# Fitting a minibinder to a bacterial Ryr domain

This site poses a problem of mixed chemistry. Its helices present nonpolar side chains such as valine, leucine and methionine alongside charged glutamate and lysine. A binder has to cover the greasy surface while leaving the charges access to water or a partner.

The target is the ryanodine receptor Ryr domain-containing protein from Ectothiorhodospira shaposhnikovii.

Target sequence: MLDILGIARVAHETNRAYCRSLGDASQPSWRDTPGWQVDSAAKGVLAIRDGSVTKPEQSHENWLKEKEETGWKYGPEKDPDKKLHPCMVPFSKLPKEQQMKDHLFFAVVTTLLQKV

Starting binder, 72 residues: SENLTEADKAFARLVKIAKKLVKKYVTKVLPTGDVDLILKVLRKIAKAIGKAARLDLDDEEVIEAFEEELSQ

The predicted pose of the binder on its target:
Amino acid sequence: MLDILGIARVAHETNRAYCRSLGDASQPSWRDTPGWQVDSAAKGVLAIRDGSVTKPEQSHENWLKEKEETGWKYGPEKDPDKKLHPCMVPFSKLPKEQQMKDHLFFAVVTTLLQKV
Amino acid sequence: SENLTEADKAFARLVKIAKKLVKKYVTKVLPTGDVDLILKVLRKIAKAIGKAARLDLDDEEVIEAFEEELSQ
């Protein structure tokens, strides 16, 4: 049975493979993933396990709330120095390919949380 | 149904297929406890779903893309 970090690793690598298939190689491998992103993925897994997230949209809403609380704002290009992110929009306004990332994360995590 | 809903219907079908593939094939290999096998299956699913999103594949074509990945 995978622990929370193991589930987060698998979900991360699945989304990374999906992004790469669309030509987006920007996500590092799990080994090279910065600690804040590891923590964010782990919190996402915990929220699904604990039942506070029951739909993929809610994972995005939680991510959005956390970004807003730490000073991030919408910008058309990601700029960590200015805390700008293009995905700081409501879930329904995300491009479909971005919405798919949340659907894949939720599907992977819920499947791995099953008892074997 | 309106033209805008046709694109939404196509996306909803792709989401449904992605969820079915993940549940079916990861559940099949989950009892092995082999994390590398789980990742291998999931990478193949992710590649098929990414291809479907780029090329507007229908349900049968998505399944065929995934089955081709499995044969590799």

All structures and binding effects here come from computation and would need testing in the laboratory.

The binder meets the target mainly through two helices. Helix 1 lies along the target's Lys96 to Val116, while helix 2 mostly faces its Leu2 to Leu22. Each candidate carries substitutions in the binder and is compared with the template, the best design up to that point.

## Candidate 1: Lys23Phe

Lys23, in helix 1, only grazes the target's Thr111. Should we expect phenylalanine to boost binding?

Result: Yes, a boost is predicted. The ring also just grazes Thr111, so the contacts do not explain the gain. This candidate becomes the template.

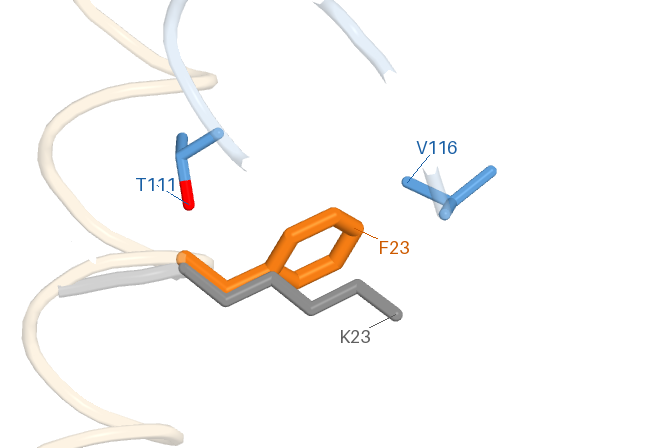
Lys23Phe near the target's Thr111 and Val116, with the old side chain gray, the new one orange and target residues blue. Dashes in these pictures mark polar contacts in a single prediction; the text counts only contacts that most of the models share.

## Candidate 2: Ile38Gly

Ile38, in helix 2, lightly touches the target's Val10 and Leu112. Does glycine make the association less stable?

Result: Yes, it is predicted to be far less stable, and no reliable binding arrangement emerges. Glycine removes nonpolar bulk and tends to loosen helices, either of which could be responsible. Ile38 stays.

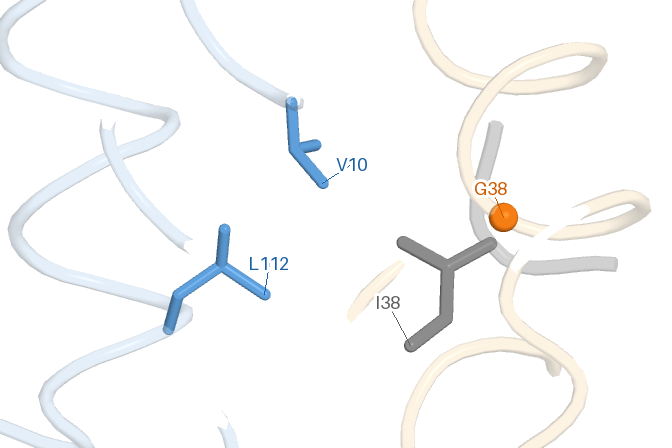
Ile38Gly laid onto the template's pose, beside the target's Val10 and Leu112.

## Candidate 3: Leu14Ala

Leu14, in helix 1, rests against the target's Met100. Does alanine give the target a stronger partner?

Result: No, a much weaker one is predicted. Alanine hardly reaches Met100, although binder Val22 gains contact with the target's Thr111. The methionine probably needs the longer side chain to cover it, and Leu14 is kept.

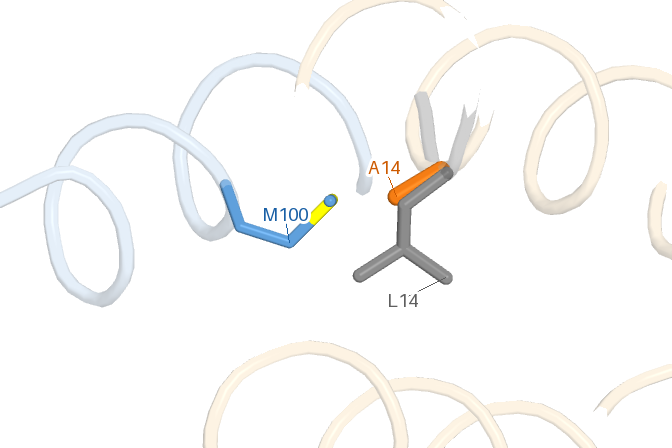
Leu14Ala beside the target's Met100.

## Candidate 4: Ile38Phe + Leu39Glu

In helix 2, Ile38 brushes the target's Val10 and Leu112, and Leu39 sits against its Val10 and Glu13. How does this double variant compare with the template in affinity?

Result: It falls far short in predicted affinity. The binder shifts, so that Phe38 meets the target's Tyr18 and Met100 while Glu39 skims Met100. Binder Val22 and Ala46 lose contacts, and Arg43 loses its salt bridge to the target's Glu13. Crowding by the ring or repulsion between glutamates could drive the move, but the two cannot be separated here. Neither substitution is kept.

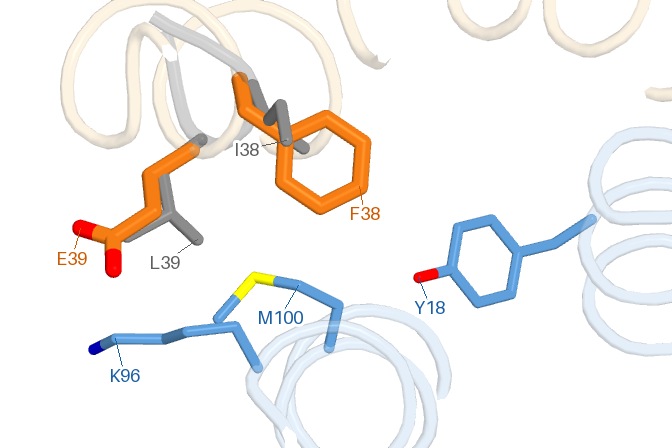
Ile38Phe + Leu39Glu with the target's Tyr18, Lys96 and Met100, the old binder laid onto the new pose.

## Candidate 5: Ala18Pro

Ala18, in helix 1, makes slight contact with the target's Met100 and Leu104. Is proline likely to improve binding?

Result: No, expect little change. Proline nestles against the target's Met100, His103 and Leu104. Binder Val22 picks up Thr111, while binder Phe11 loses His103. The added packing may offset that loss and the strain proline usually puts on a helix. The template keeps Ala18.

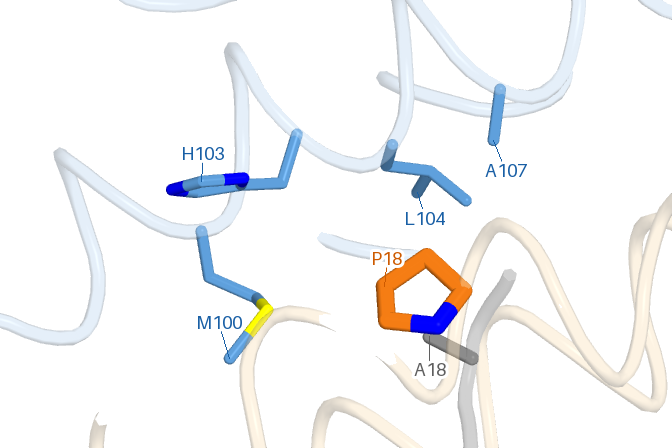
Ala18Pro among the target's Met100, His103, Leu104 and Ala107.

## Candidate 6: Lys19Trp

Lys19, in helix 1, just reaches the target's Ala107. Does tryptophan destabilize the complex?

Result: Yes, the modelled complex is less stable. Tryptophan lies against the target's Phe106 and Ala107, so the added contact does not account for the decline. A flexible, charged residue may suit this spot better, and Lys19 stays.

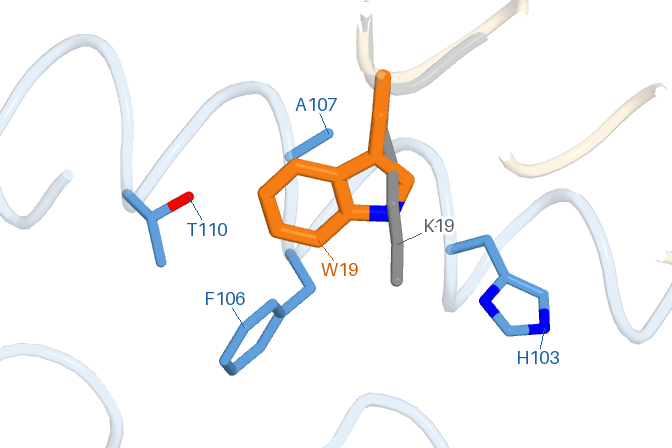
Lys19Trp near the target's His103, Phe106, Ala107 and Thr110.

## Candidate 7: Val15Leu + Lys19Met

In helix 1, Val15 presses on the target's Met100 and His103, while Lys19 grazes its Ala107. Do leucine and methionine make a stronger partner?

Result: No, the computed binding is much weaker. Leu15 keeps the same neighbours, and Met19 settles against the target's His103, Leu104 and Ala107. Crowding around His103 or loss of the lysine's charge might be to blame, but neither substitution is tested alone. Both are dropped.

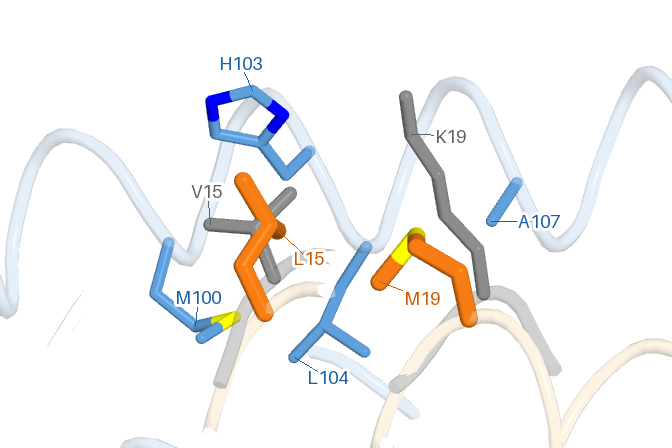
Val15Leu + Lys19Met with the target's Met100, His103, Leu104 and Ala107.

## Candidate 8: Phe23Ser

The template's Phe23, in helix 1, has only marginal contact with the target's Thr111. How does serine compare?

Result: Its predicted affinity falls well below the template's. Serine touches Thr111 just as lightly, so contacts again offer no explanation. Phenylalanine outperforms both lysine and serine, which suggests that nonpolar bulk helps here, perhaps by supporting the binder's own structure. Phe23 remains.

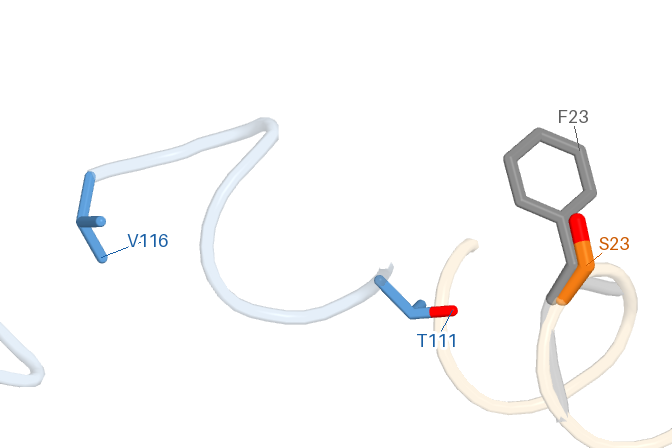
Phe23Ser near the target's Thr111 and Val116.

## Candidate 9: Gly50His

Gly50, in helix 2, skims the target's Tyr18, Ser21 and Leu22. Should histidine strengthen binding?

Result: No, expect a steep decline. Histidine leans on the target's Ser21 and Leu22 and hydrogen bonds to the Ser21 backbone, while binder Arg54 loses its own bond to that backbone. The ring probably intrudes where glycine allows a close approach. Gly50 is retained.

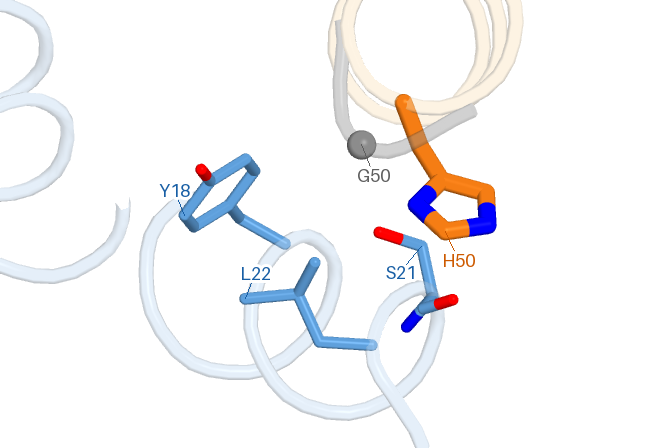
Gly50His beside the target's Tyr18, Ser21 and Leu22.

## Candidate 10: Leu30Pro + Arg54Pro

In the template, Leu30 of helix 1 lies against the target's Gln114, and Arg54 of helix 2 hydrogen bonds to the backbone of its Ser21. Do two prolines make the association less stable?

Result: Yes, lower stability is predicted. Pro30 only brushes the target's Lys115, and Pro54 has no lasting contact. Binder Val29 gains a backbone hydrogen bond to Lys115, and binder Ile38 closes on the target's Leu112, but these apparently do not compensate. Either proline could carry the cost, and neither goes forward.

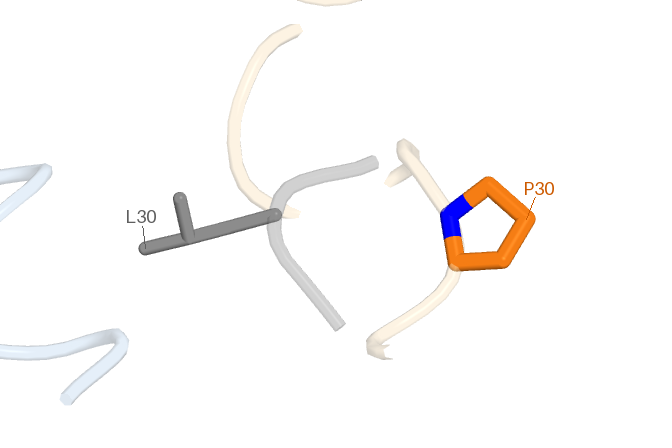
Leu30Pro, with the old binder laid onto the new pose and no target residue near enough to draw.

## Candidate 11: Leu42Phe

Leu42, in helix 2, fits against the target's Thr14 and Val108. Does phenylalanine give the target a stronger partner?

Result: No, a far weaker one is predicted, and its placement on the target is uncertain. The rigid ring is probably too large for the space leucine fills between the two target helices. Leu42 stays.

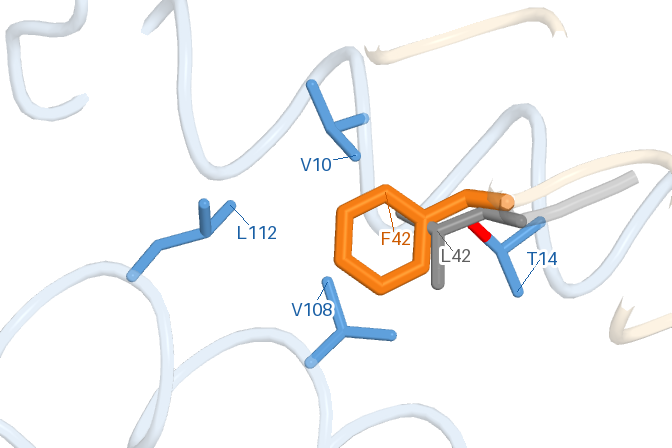
Leu42Phe among the target's Val10, Thr14, Val108 and Leu112.

## Candidate 12: Val35Tyr

In the template, Val35 of helix 2 lightly touches the target's Leu2, Arg9 and Val10. How does tyrosine compare in affinity?

Result: It is predicted to fall far short. Tyrosine contacts the target's Leu2 and Gly6 and hydrogen bonds to Asp3, including its backbone. Binder Val22 also gains the target's Thr111. These additions leave the loss unexplained, though bonds near a potentially mobile chain end may be worth little. Val35 is kept.

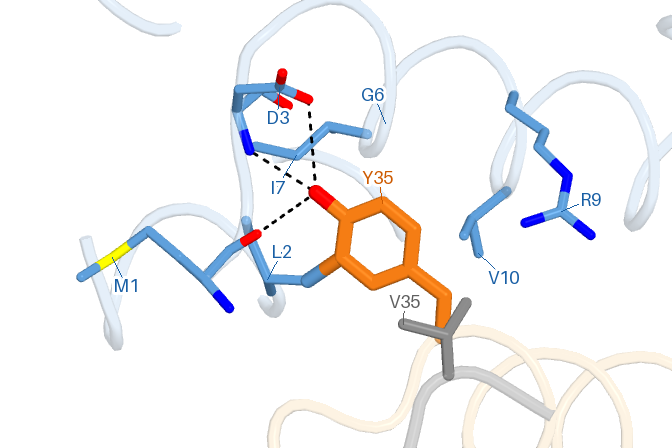
Val35Tyr with the target's Met1, Leu2, Asp3, Gly6, Ile7, Arg9 and Val10.

## Candidate 13: Asp8Glu + Asp56Asn

Asp8, in helix 1, forms a salt bridge with the target's Lys96. Asp56, in a binder loop, has no lasting target contact. Should we expect this pair to boost binding?

Result: Yes, stronger binding is predicted. Glu8 only grazes Lys96, and Asn56 still makes no stable contact, so the interface shows no clear cause. Glutamate's greater liking for helices or the removal of a loop charge might help, but neither can be credited alone. Both enter the template.

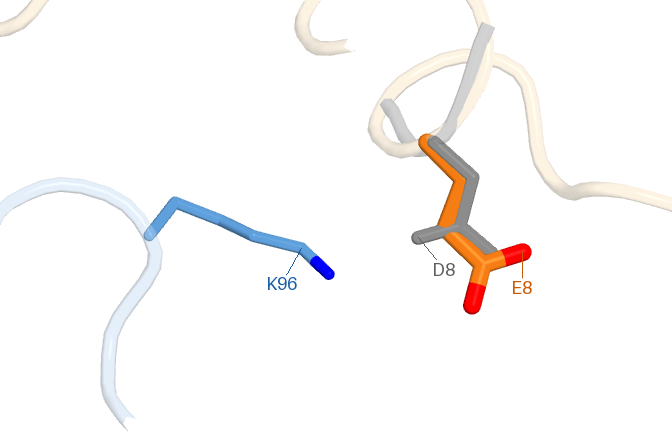
Asp8Glu beside the target's Lys96.

## Candidate 14: Leu39Ala

Leu39, in helix 2, covers the target's Val10 and Glu13. Does alanine destabilize the association?

Result: Yes, predicted stability drops sharply. Alanine retains only a faint contact with Val10. Together with the earlier glutamate-containing candidate, this suggests that the position needs a sizeable nonpolar side chain. Leu39 remains.

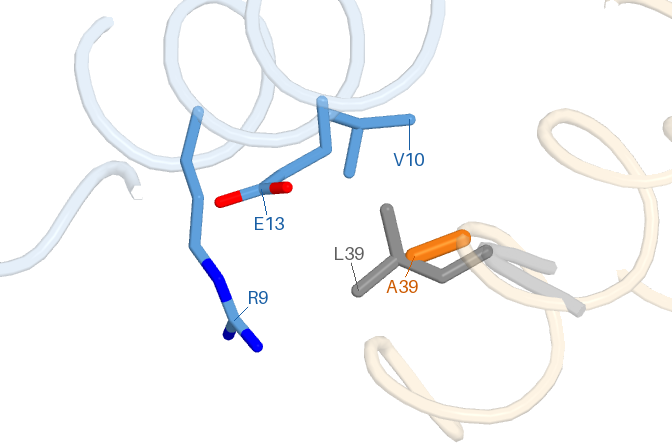
Leu39Ala near the target's Arg9, Val10 and Glu13.

## Candidate 15: Val22Tyr

Val22, in helix 1, sits against the target's Ala107 and Val108. Does tyrosine make a stronger partner?

Result: No, a much weaker one is predicted, with no dependable bound structure. Valine meets small side chains at close range, probably leaving no room for an aromatic ring. Val22 stays.

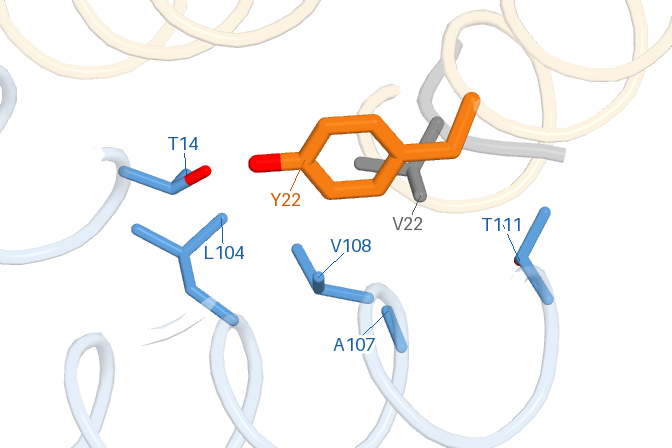
Val22Tyr among the target's Thr14, Leu104, Ala107, Val108 and Thr111.

## Candidate 16: Ala53Met

Ala53, in helix 2, scarcely reaches the target's Tyr18 and Glu97. How does methionine compare with the template?

Result: It outperforms the template in predicted affinity. Methionine lies along the target's Lys96 and Glu97. Its flexible chain plausibly covers their hydrocarbon stems while leaving the charged tips in water. Met53 is carried forward.

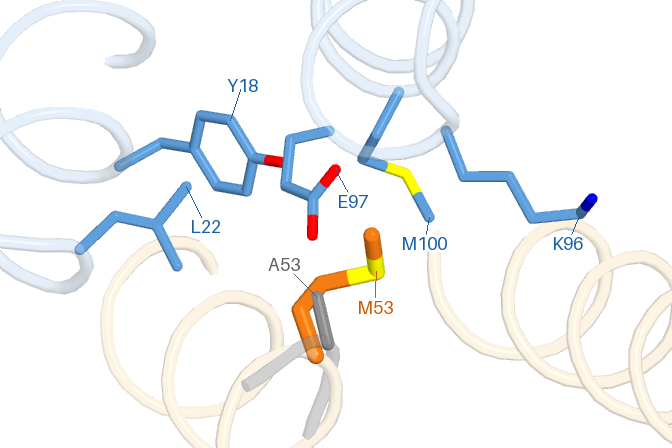
Ala53Met with the target's Tyr18, Leu22, Lys96, Glu97 and Met100.

## Candidate 17: Ala46Glu

Ala46, in helix 2, rests on the target's Ala17 and Tyr18. Is glutamate likely to improve binding?

Result: No, expect a decline. Glutamate reaches the target's Thr14, Tyr18 and Leu104. Binder Met53 gains the target's Met100, but binder Leu30 and Ile49 lose Gln114 and Tyr18, respectively. Burying a charge without a positive partner is the likely cost. Ala46 is retained.

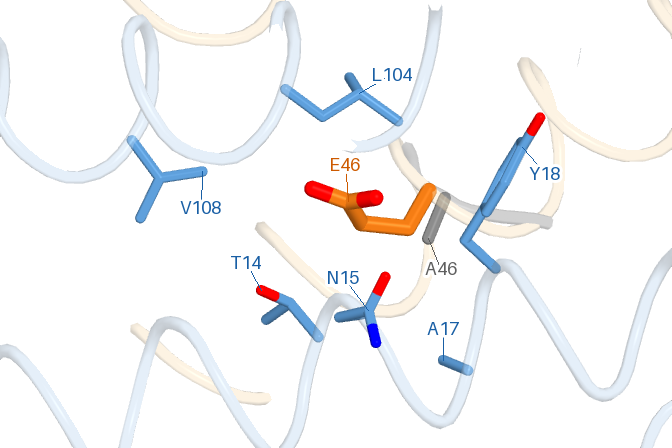
Ala46Glu among the target's Thr14, Asn15, Ala17, Tyr18, Leu104 and Val108.

## The final design

The best design is candidate 16, carrying Asp8Glu + Lys23Phe + Ala53Met + Asp56Asn. It is predicted to bind far better than the starting binder, and its interface is modelled with confidence.

Final sequence: SENLTEAEKAFARLVKIAKKLVFKYVTKVLPTGDVDLILKVLRKIAKAIGKAMRLNLDDEEVIEAFEEELSQ

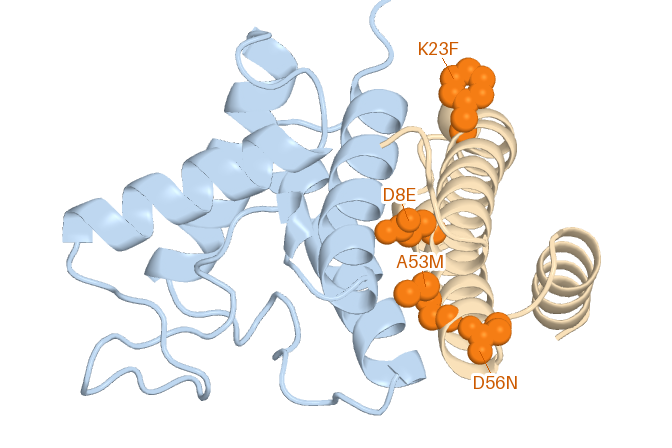
The final complex, with the target pale blue, the binder pale orange and side chains that differ from the start as orange spheres.

## What this target wants from a binder

The predictions favor a closely fitted, largely nonpolar face. On binder helix 1, Phe11, Leu14 and Val15 gather around the target's Met100, and compact Val22 meets its Ala107 and Val108. On helix 2, Leu39 covers the target's Val10 and Glu13, and Leu42 fits against its Thr14 and Val108. Binder Val26 and Ile49 add packing, though neither is varied here.

Polar links complete the modelled interface, joining binder Arg43, Thr27 and Arg54 to the target's Glu13, Gln114 and Ser21 backbone, respectively. The binder's salt bridge to the target's Lys96 appears dispensable, at least when Glu8 and Asn56 arrive together.

Elsewhere on the binder, the predictions favor phenylalanine at 23, flexible methionine at 53, isoleucine at 38, lysine at 19, and small residues at 46 and 50. They argue against shrinking 14, 38 or 39, burying a charge at 46, and placing aromatic rings at 19, 22, 35, 42 or 50. Extra contacts alone are a poor guide, since several candidates gain them and still lose predicted affinity.